Interviewer: The starting design is a nanobody against a death-on-curing family toxin, part of a type II toxin-antitoxin system from Phyllobacteriaceae.

Target: MAGAKEPNWVPSSAAIGISLESHRLFGGAPPDIADDNRLNAALFRPVNKWLYETPSPDLFDLAAAYCFGIATTHPFTDGNKRVAYLVAVSFLQRNGVTCAPDQRDIFTMIMGVADGSVDEKTLADWFRKNEKPSERR

Nanobody: QVQLVESGGGLVQAGGSLRLSCAASGITFSLYIMGWYRQAPGKERELVAGIRYDGSKTYYADSVKGRFTISRDNAKNTVYLQMNSLKPEDTAVYYCAAFFGRGPPKSYWGQGTQVTVSS

Computed backbone of the complex, before any changes:
């Protein structure tokens, strides 16, 4: 019988750090938190899903909740789509999962989330399909 | 008709402990995720701890992990927050919240209880 193990969550400090590192590497105006309430809400979305849903959501469901929450609520002044993806991948990596989709697919999927054409379940399935195996035979 | 009533707040020295309680009425308590939020003056309300409707899962903010424990008693319609090793930065009004559904969830909030930690 497998117990429900709490995932390693992305804390607000890590999400902010990802935003700052993204800006440092790619340029532009320094990002800031546009709204603490939106950041807290975006980071709470996967926790709420994990606490509420039965059967328990898997790591890809939770990664999608991070990505969807940030991409749709815009907690930062700039770079929300890029940060949304990076936070989701960071969450997976913190939990031992490597996900490496093609760069063109990343742009298409995240734009679809932002404009409403891609729902959270579709995004979760996309992360799931793009898991990299940790080892060969 | 929905009421969440917090109690147990007060003034405590750094390193001390407090136990907050939140009694719920007007909801089917065993269907709700319960949470504790806090808000310090001039800051936004932040989630401190959460607990699943059946108590099988808990969440803690990193700032309180290892020091705070959330629990619930569904027979008494009550959620608790045991706060140990308190620090001055834990000073805030603490709010009990009840959530149903996925985000943004339908939510109910208590009136809050003041916790003040002196150095």
């Amino acid at each position: 019988m497998a117990g429900a193990k709490e995932p390693n969550w992305v804390p607000s400090s890590a999400a902010i750090g990802i935003s700052l590192e993204s800006h440092r590497l790619f340029g532009g105006a320094p990002p800031d938190i546009a709204d603490d309430n939106r950041l807290n809400a975006a980071l709470f979305r996967p926790v709420n899903k994990w606490l509420y849903e039965t059967p328990s959501p898997d790591l890809f469901d939770l990664a999608a909740a991070y990505c969807f929450g940030i991409a749709t609520t815009h907690p930062f002044t700039d770079g929300n789509k890029r940060v949304a993806y990076l936070v989701a991948v960071s969450f997976l990596q913190r939990n031992g999962v490597t996900c490496a989709p093609d760069q063109r697919d990343i742009f298409t999927m995240i734009m679809g989330v932002a404009d409403g054409s891609v729902d959270e379940k579709t995004l979760a399935d996309w992360f799931r399909k793009n898991e990299k195996p940790s080892e060969r035979r | 008709q929905v009421q969440l009533v917090e109690s147990g707040g007060g003034l405590v020295q750094a390193g001390g402990s407090l136990r907050l309680s939140c009694a719920a009425s007007g909801i089917t308590f065993s269907l709700y995720i319960m949470g504790w939020y806090r808000q310090a003056p001039g800051k936004e309300r932040e989630l401190v701890a959460g607990i699943r409707y059946d108590g099988s899962k808990t969440y803690y903010a990193d700032s309180v992990k290892g020091r705070f424990t959330i629990s619930r008693d569904n027979a008494k319609n009550t959620v608790y927050l045991q706060m140990n090793s308190l620090k001055p930065e834990d000073t805030a009004v603490y709010y009990c919240a009840a959530f149903f559904g996925r985000g943004p969830p339908k939510s109910y909030w208590g009136q809050g209880t003041q916790v003040t930690v002196s150095s």

How does it sit?

Designer: Mostly against a target helix. Numbering each chain sequentially, the binder's CDR1 Ile33 rests on target Leu51 and Tyr52, and its framework Leu47 on Phe44. In CDR2, Arg52, Tyr53 and Lys57 meet the helix end and following loop, while Tyr59 covers target Trp9 and Val47. All structures and binding effects here are computed predictions, not measurements.

Interviewer: What happens with leucine in place of the binder's Ile33 and histidine in place of Thr58?

Designer: Predicted affinity is essentially unchanged. Leucine, similarly hydrophobic, keeps target Leu51 and Tyr52 and adds Asn48, while position 58 stays peripheral. The starting design remains the current lead.

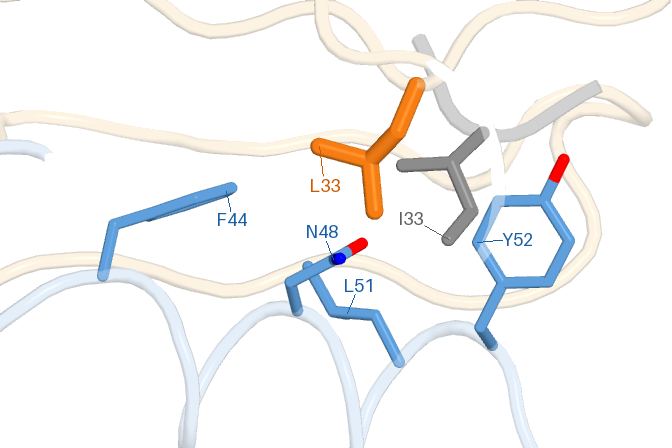
Leucine in place of Ile33 near target Asn48, Leu51 and Tyr52, with the old side chain gray, the new orange and the target blue. Dashes in these pictures mark polar contacts in a single prediction; the text counts only contacts that most of the models share.

Interviewer: Valine in place of Tyr53, with glutamate in place of Thr58?

Designer: A predicted loss, with no reliable pose. Valine cannot reproduce the tyrosine's hydrogen bond to target Thr54 or its broad contact with Tyr52, though the new charge could also contribute.

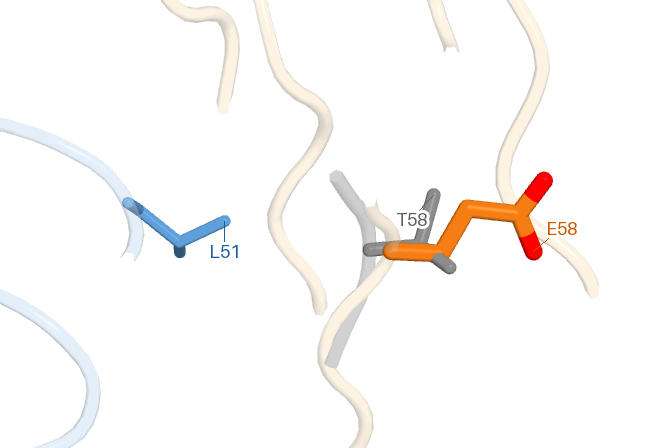
Glutamate in place of Thr58, near target Leu51.

Interviewer: Phenylalanine in place of both Gly50 and Tyr59, and glutamate in place of Ile51?

Designer: Computed binding goes down sharply, and the placement is uncertain. Gly50 and Ile51 only graze target Leu51, but a ring may crowd the glycine's site, and a charge may disturb the nanobody's core.

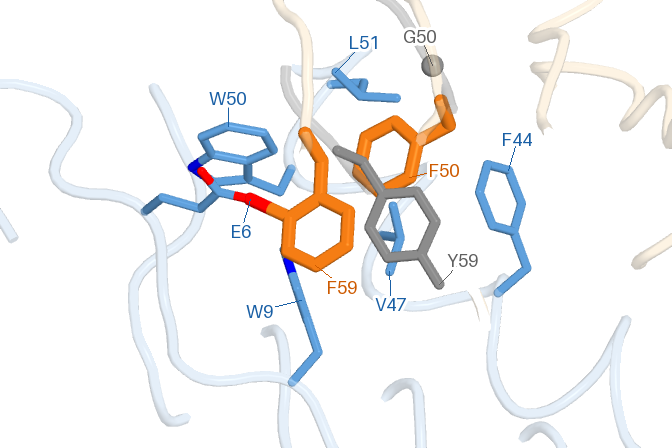
Phenylalanine in place of Gly50 and Tyr59, near target Trp9, Val47 and Leu51.

Interviewer: Glutamine in place of Arg52, asparagine in place of Tyr53 and serine in place of Thr58?

Designer: This is predicted to weaken binding greatly, leaving no dependable pose. The mutations shorten both side chains that hydrogen-bond to target Thr54 and remove the ring against Tyr52; their separate effects are unknown.

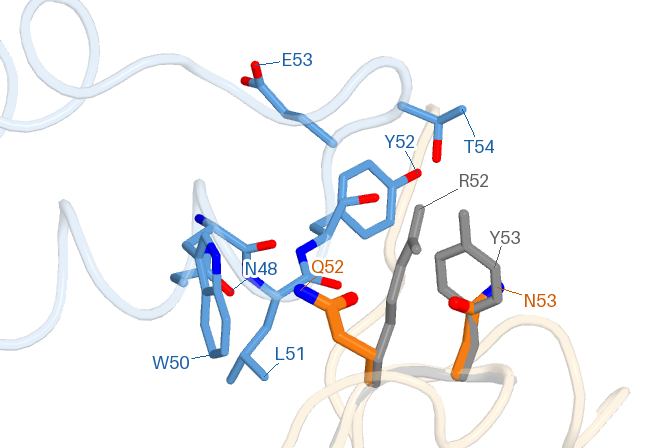
Glutamine in place of Arg52 and asparagine in place of Tyr53, overlaid on the earlier pose near target Leu51, Tyr52 and Thr54.

Interviewer: Isoleucine in place of Gly50, tyrosine in place of Ile51 and phenylalanine in place of Tyr59?

Designer: A large predicted loss, without a convincing pose. Both variants altering this trio add bulk at position 50, so crowding near target Leu51 is plausible but unproven.

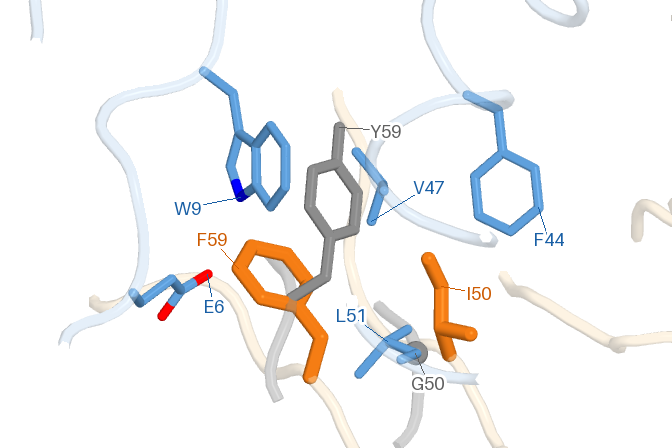
Isoleucine in place of Gly50 and phenylalanine in place of Tyr59, near target Phe44, Val47 and Leu51.

Interviewer: Glutamine in place of both Ile33 and Tyr59, plus valine in place of Pro105?

Designer: Predicted affinity decreases steeply, and no pose is trustworthy. Flexible amides may poorly replace the packing on target Leu51, Tyr52, Trp9 and Val47. Pro105, in CDR3, makes little contact to begin with.

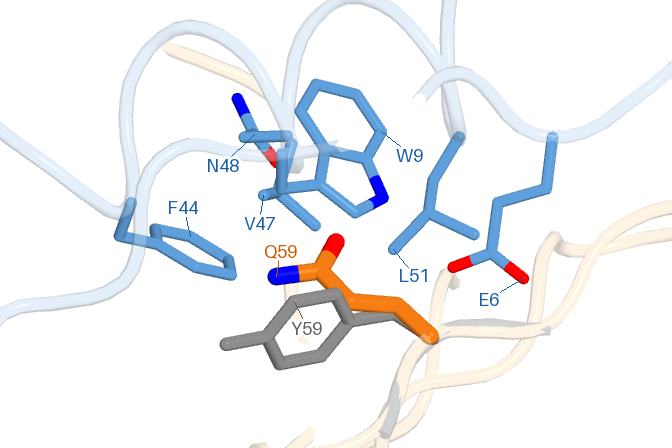
Glutamine in place of Tyr59, overlaid on the earlier pose near target Trp9 and Val47.

Interviewer: Methionine in place of Ile33 and phenylalanine in place of Lys57?

Designer: The pair is predicted to destabilize the complex severely, with no settled pose. Lysine lies along target Trp50 and Leu51 and hydrogen-bonds to Ser56 and the Trp50 backbone. Phenylalanine lacks its polar tip, though methionine may share responsibility.

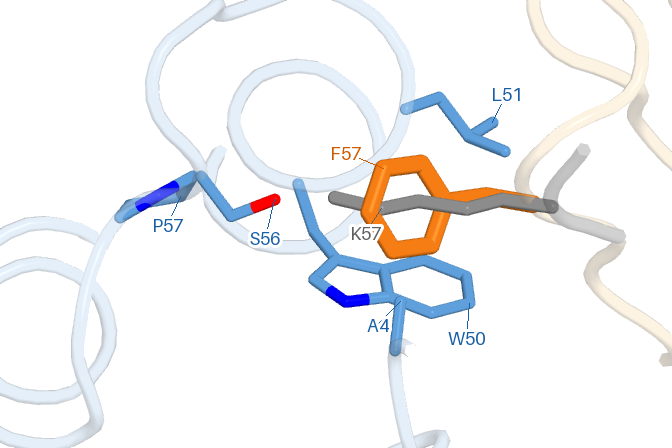
Phenylalanine in place of Lys57, overlaid on the earlier pose near target Trp50, Leu51 and Ser56.

Interviewer: Asparagine in place of Arg52 and leucine in place of Tyr59?

Designer: Computed binding holds level, so the current lead stays. Asparagine still touches target Leu51 but loses arginine's hydrogen bonds. Leucine trades Trp9 for Trp50 and Leu51, keeping Val47. The effects may cancel.

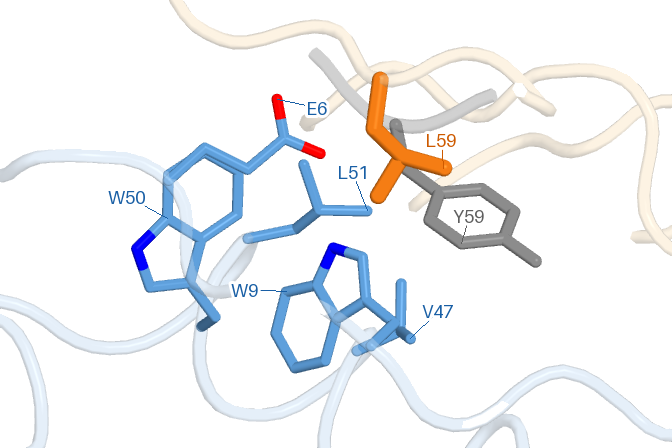
Leucine in place of Tyr59, near target Val47, Trp50 and Leu51.

Interviewer: Aspartate in place of both Phe100 and Pro105?

Designer: A predicted gain, making this variant the current lead. The old residues only brush target Tyr52 and Asn48, and neither aspartate finds a lasting partner, so contacts don't explain it.

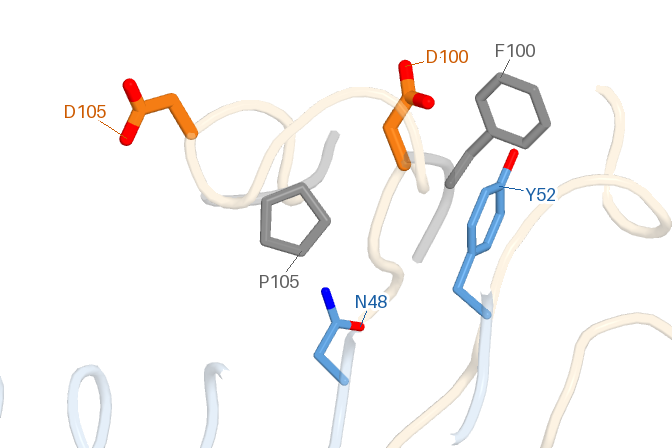
Aspartate in place of Phe100 and Pro105, near target Asn48 and Tyr52.

Interviewer: Arginine in place of both Lys57 and Pro104, with proline in place of Gly101?

Designer: Predicted affinity decreases. Arg57 keeps lysine's hydrogen bonds and adds one to the backbone of target Glu53, and Pro101 rests on Tyr52. But Arg104 brings positive charge close to the target's Arg45, and repulsion may outweigh those additions.

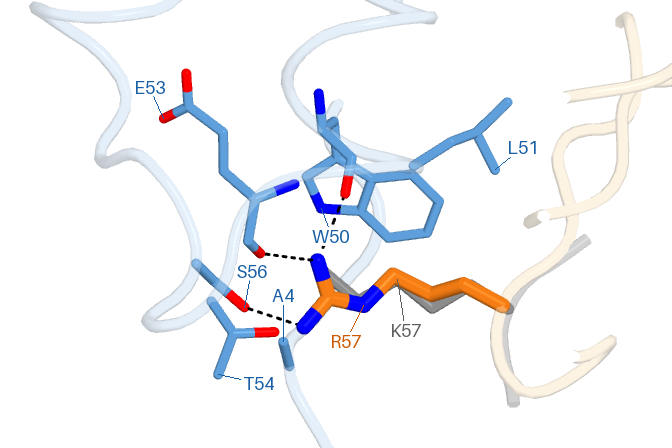
Arginine in place of Lys57, near target Trp50, Glu53 and Ser56.

Interviewer: Threonine in place of both Ser30 and Ile33, and serine in place of Gly101?

Designer: These are predicted to strengthen binding, and all join the current lead. Thr33 trades target Leu51 and Tyr52 for Phe44 packing and an Asn48 hydrogen bond, a plausible fit for its methyl and hydroxyl. Ser101 settles against Tyr52, while Thr30 has no steady contact. The binder's Arg52 loses target Thr54, but salt bridges form from Asp105 to target Arg45 and from Lys65 to target Glu6. No single mutation can be credited.

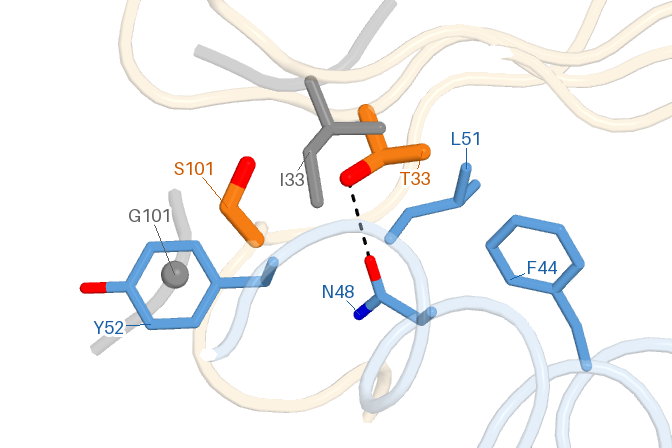
Threonine in place of Ile33 and serine in place of Gly101, near target Phe44, Asn48 and Tyr52.

Interviewer: Serine in place of Thr33 and histidine in place of Arg102?

Designer: Computed binding goes down a long way. Serine keeps the bond to target Asn48 but, lacking the methyl, loses Phe44. Histidine scarcely reaches target Tyr52, where arginine packs. Either loss could matter.

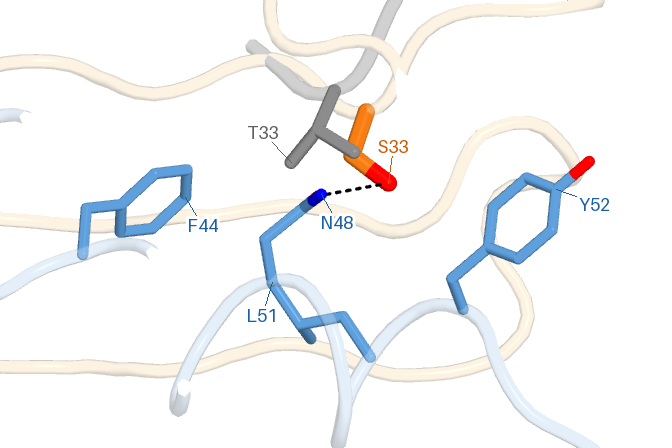
Serine in place of Thr33, near target Phe44 and Asn48.

Interviewer: Isoleucine in place of Thr33 and asparagine in place of Arg52?

Designer: A large predicted loss, with the pose unresolved. Isoleucine cannot hydrogen-bond to target Asn48, and asparagine probably falls short of the Leu51 and Tyr52 backbone that arginine holds. An earlier variant tolerates both residues together, so context seems to matter.

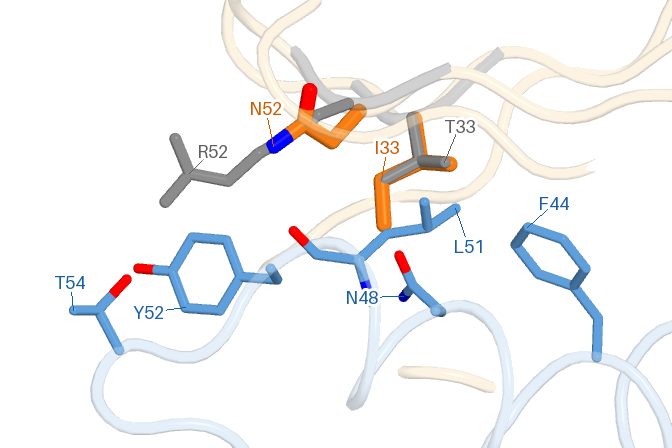
Isoleucine in place of Thr33 and asparagine in place of Arg52, overlaid on the earlier pose near target Asn48, Leu51 and Tyr52.

Interviewer: Phenylalanine in place of Ser101 and asparagine in place of Gly103?

Designer: They are predicted to weaken binding. Phe101 keeps target Tyr52 and adds a backbone hydrogen bond to Asn48, while position 103 loses only a glancing touch there. The contacts offer no clear cause.

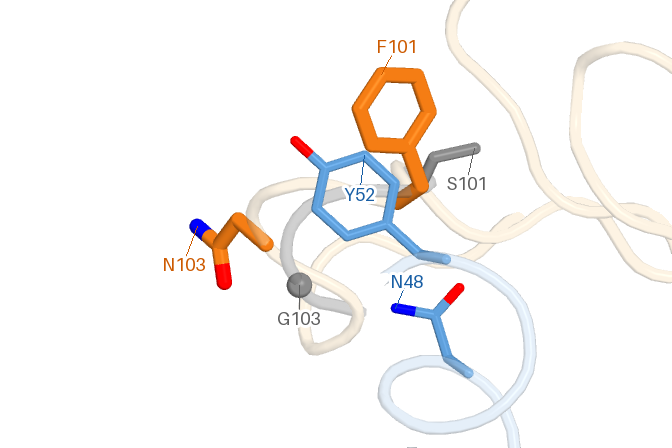
Phenylalanine in place of Ser101 and asparagine in place of Gly103, near target Asn48 and Tyr52.

Interviewer: Leucine in place of Tyr59 and serine in place of Gly103?

Designer: Predicted affinity increases, and both enter the current lead. Leucine swaps target Trp9 for Trp50 while keeping Val47 and Leu51, suggesting that a compact hydrophobe suits this patch. Ser103 has no steady partner but could influence the loop's shape.

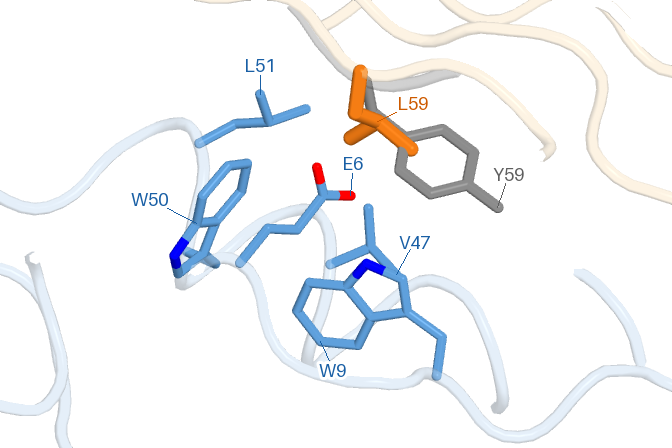
Leucine in place of Tyr59, near target Trp9, Val47, Trp50 and Leu51.

Interviewer: Valine in place of Thr58 and serine in place of Asp105?

Designer: There is no appreciable predicted change, and the current lead stands. Valine, like threonine, just skims target Trp50 and Leu51. Serine gives up the salt bridge to target Arg45, which therefore seems dispensable.

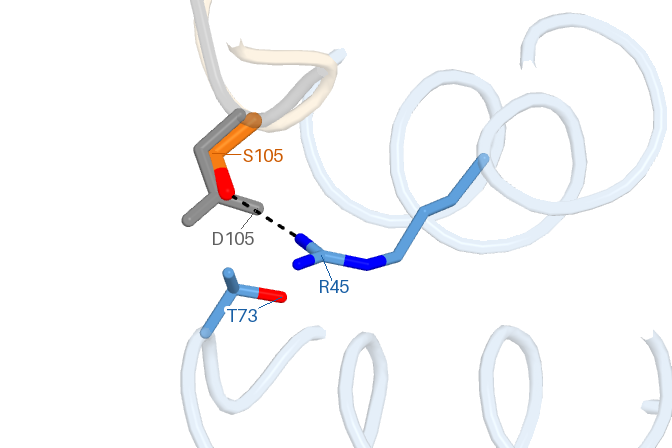
Serine in place of Asp105, near target Arg45 and Thr73.

Interviewer: Serine in place of Thr33 and isoleucine in place of Phe99?

Designer: This is predicted to destabilize the complex greatly, and no credible pose emerges. Both original residues pack against target Phe44, and Phe99 also covers Ala41, so shrinking them together may leave a gap.

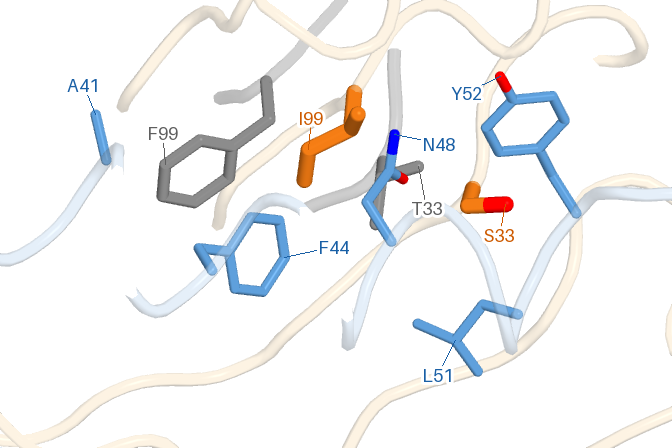
Serine in place of Thr33 and isoleucine in place of Phe99, near target Ala41, Phe44 and Asn48.

Interviewer: Which design is best overall?

Designer: The one carrying Thr30, Thr33, Leu59, Asp100, Ser101, Ser103 and Asp105. It shows a large predicted gain over the start, with a confidently modelled interface.

Its sequence: QVQLVESGGGLVQAGGSLRLSCAASGITFTLYTMGWYRQAPGKERELVAGIRYDGSKTLYADSVKGRFTISRDNAKNTVYLQMNSLKPEDTAVYYCAAFDSRSPDKSYWGQGTQVTVSS

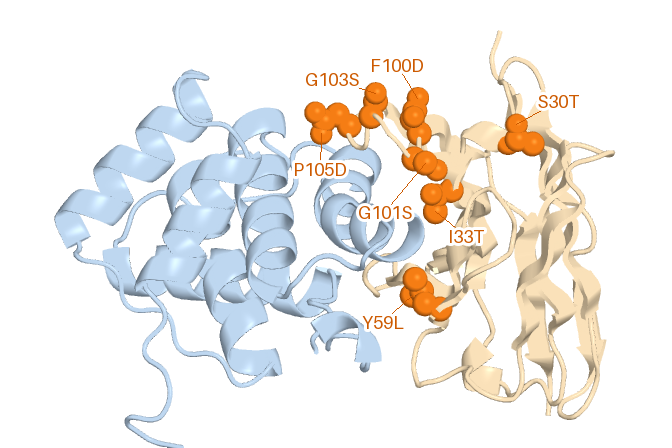
The final complex, target pale blue and binder pale orange, with side chains that differ from the start as orange spheres.

Interviewer: What does this target want from a binder?

Designer: The predictions favor hydrophobic cover along its helix, with well-placed hydrogen bonds. The binder's Leu47 and Phe99 cover target Phe44, joined by Thr33, whose hydroxyl reaches Asn48. Leu59 fits target Val47, Trp50 and Leu51. Long, polar-tipped Arg52 and Lys57 hold the backbone at the helix end, while Tyr53, Ser101 and Arg102 surround target Tyr52. The binder's framework Tyr37, Arg45 and Trp109 meet target Asn40.

Although the evidence comes from combined mutations, the predictions argue against bulk at binder position 50, losing the rings at 53 or 99, serine at 33, and positive charge facing the target's Arg45.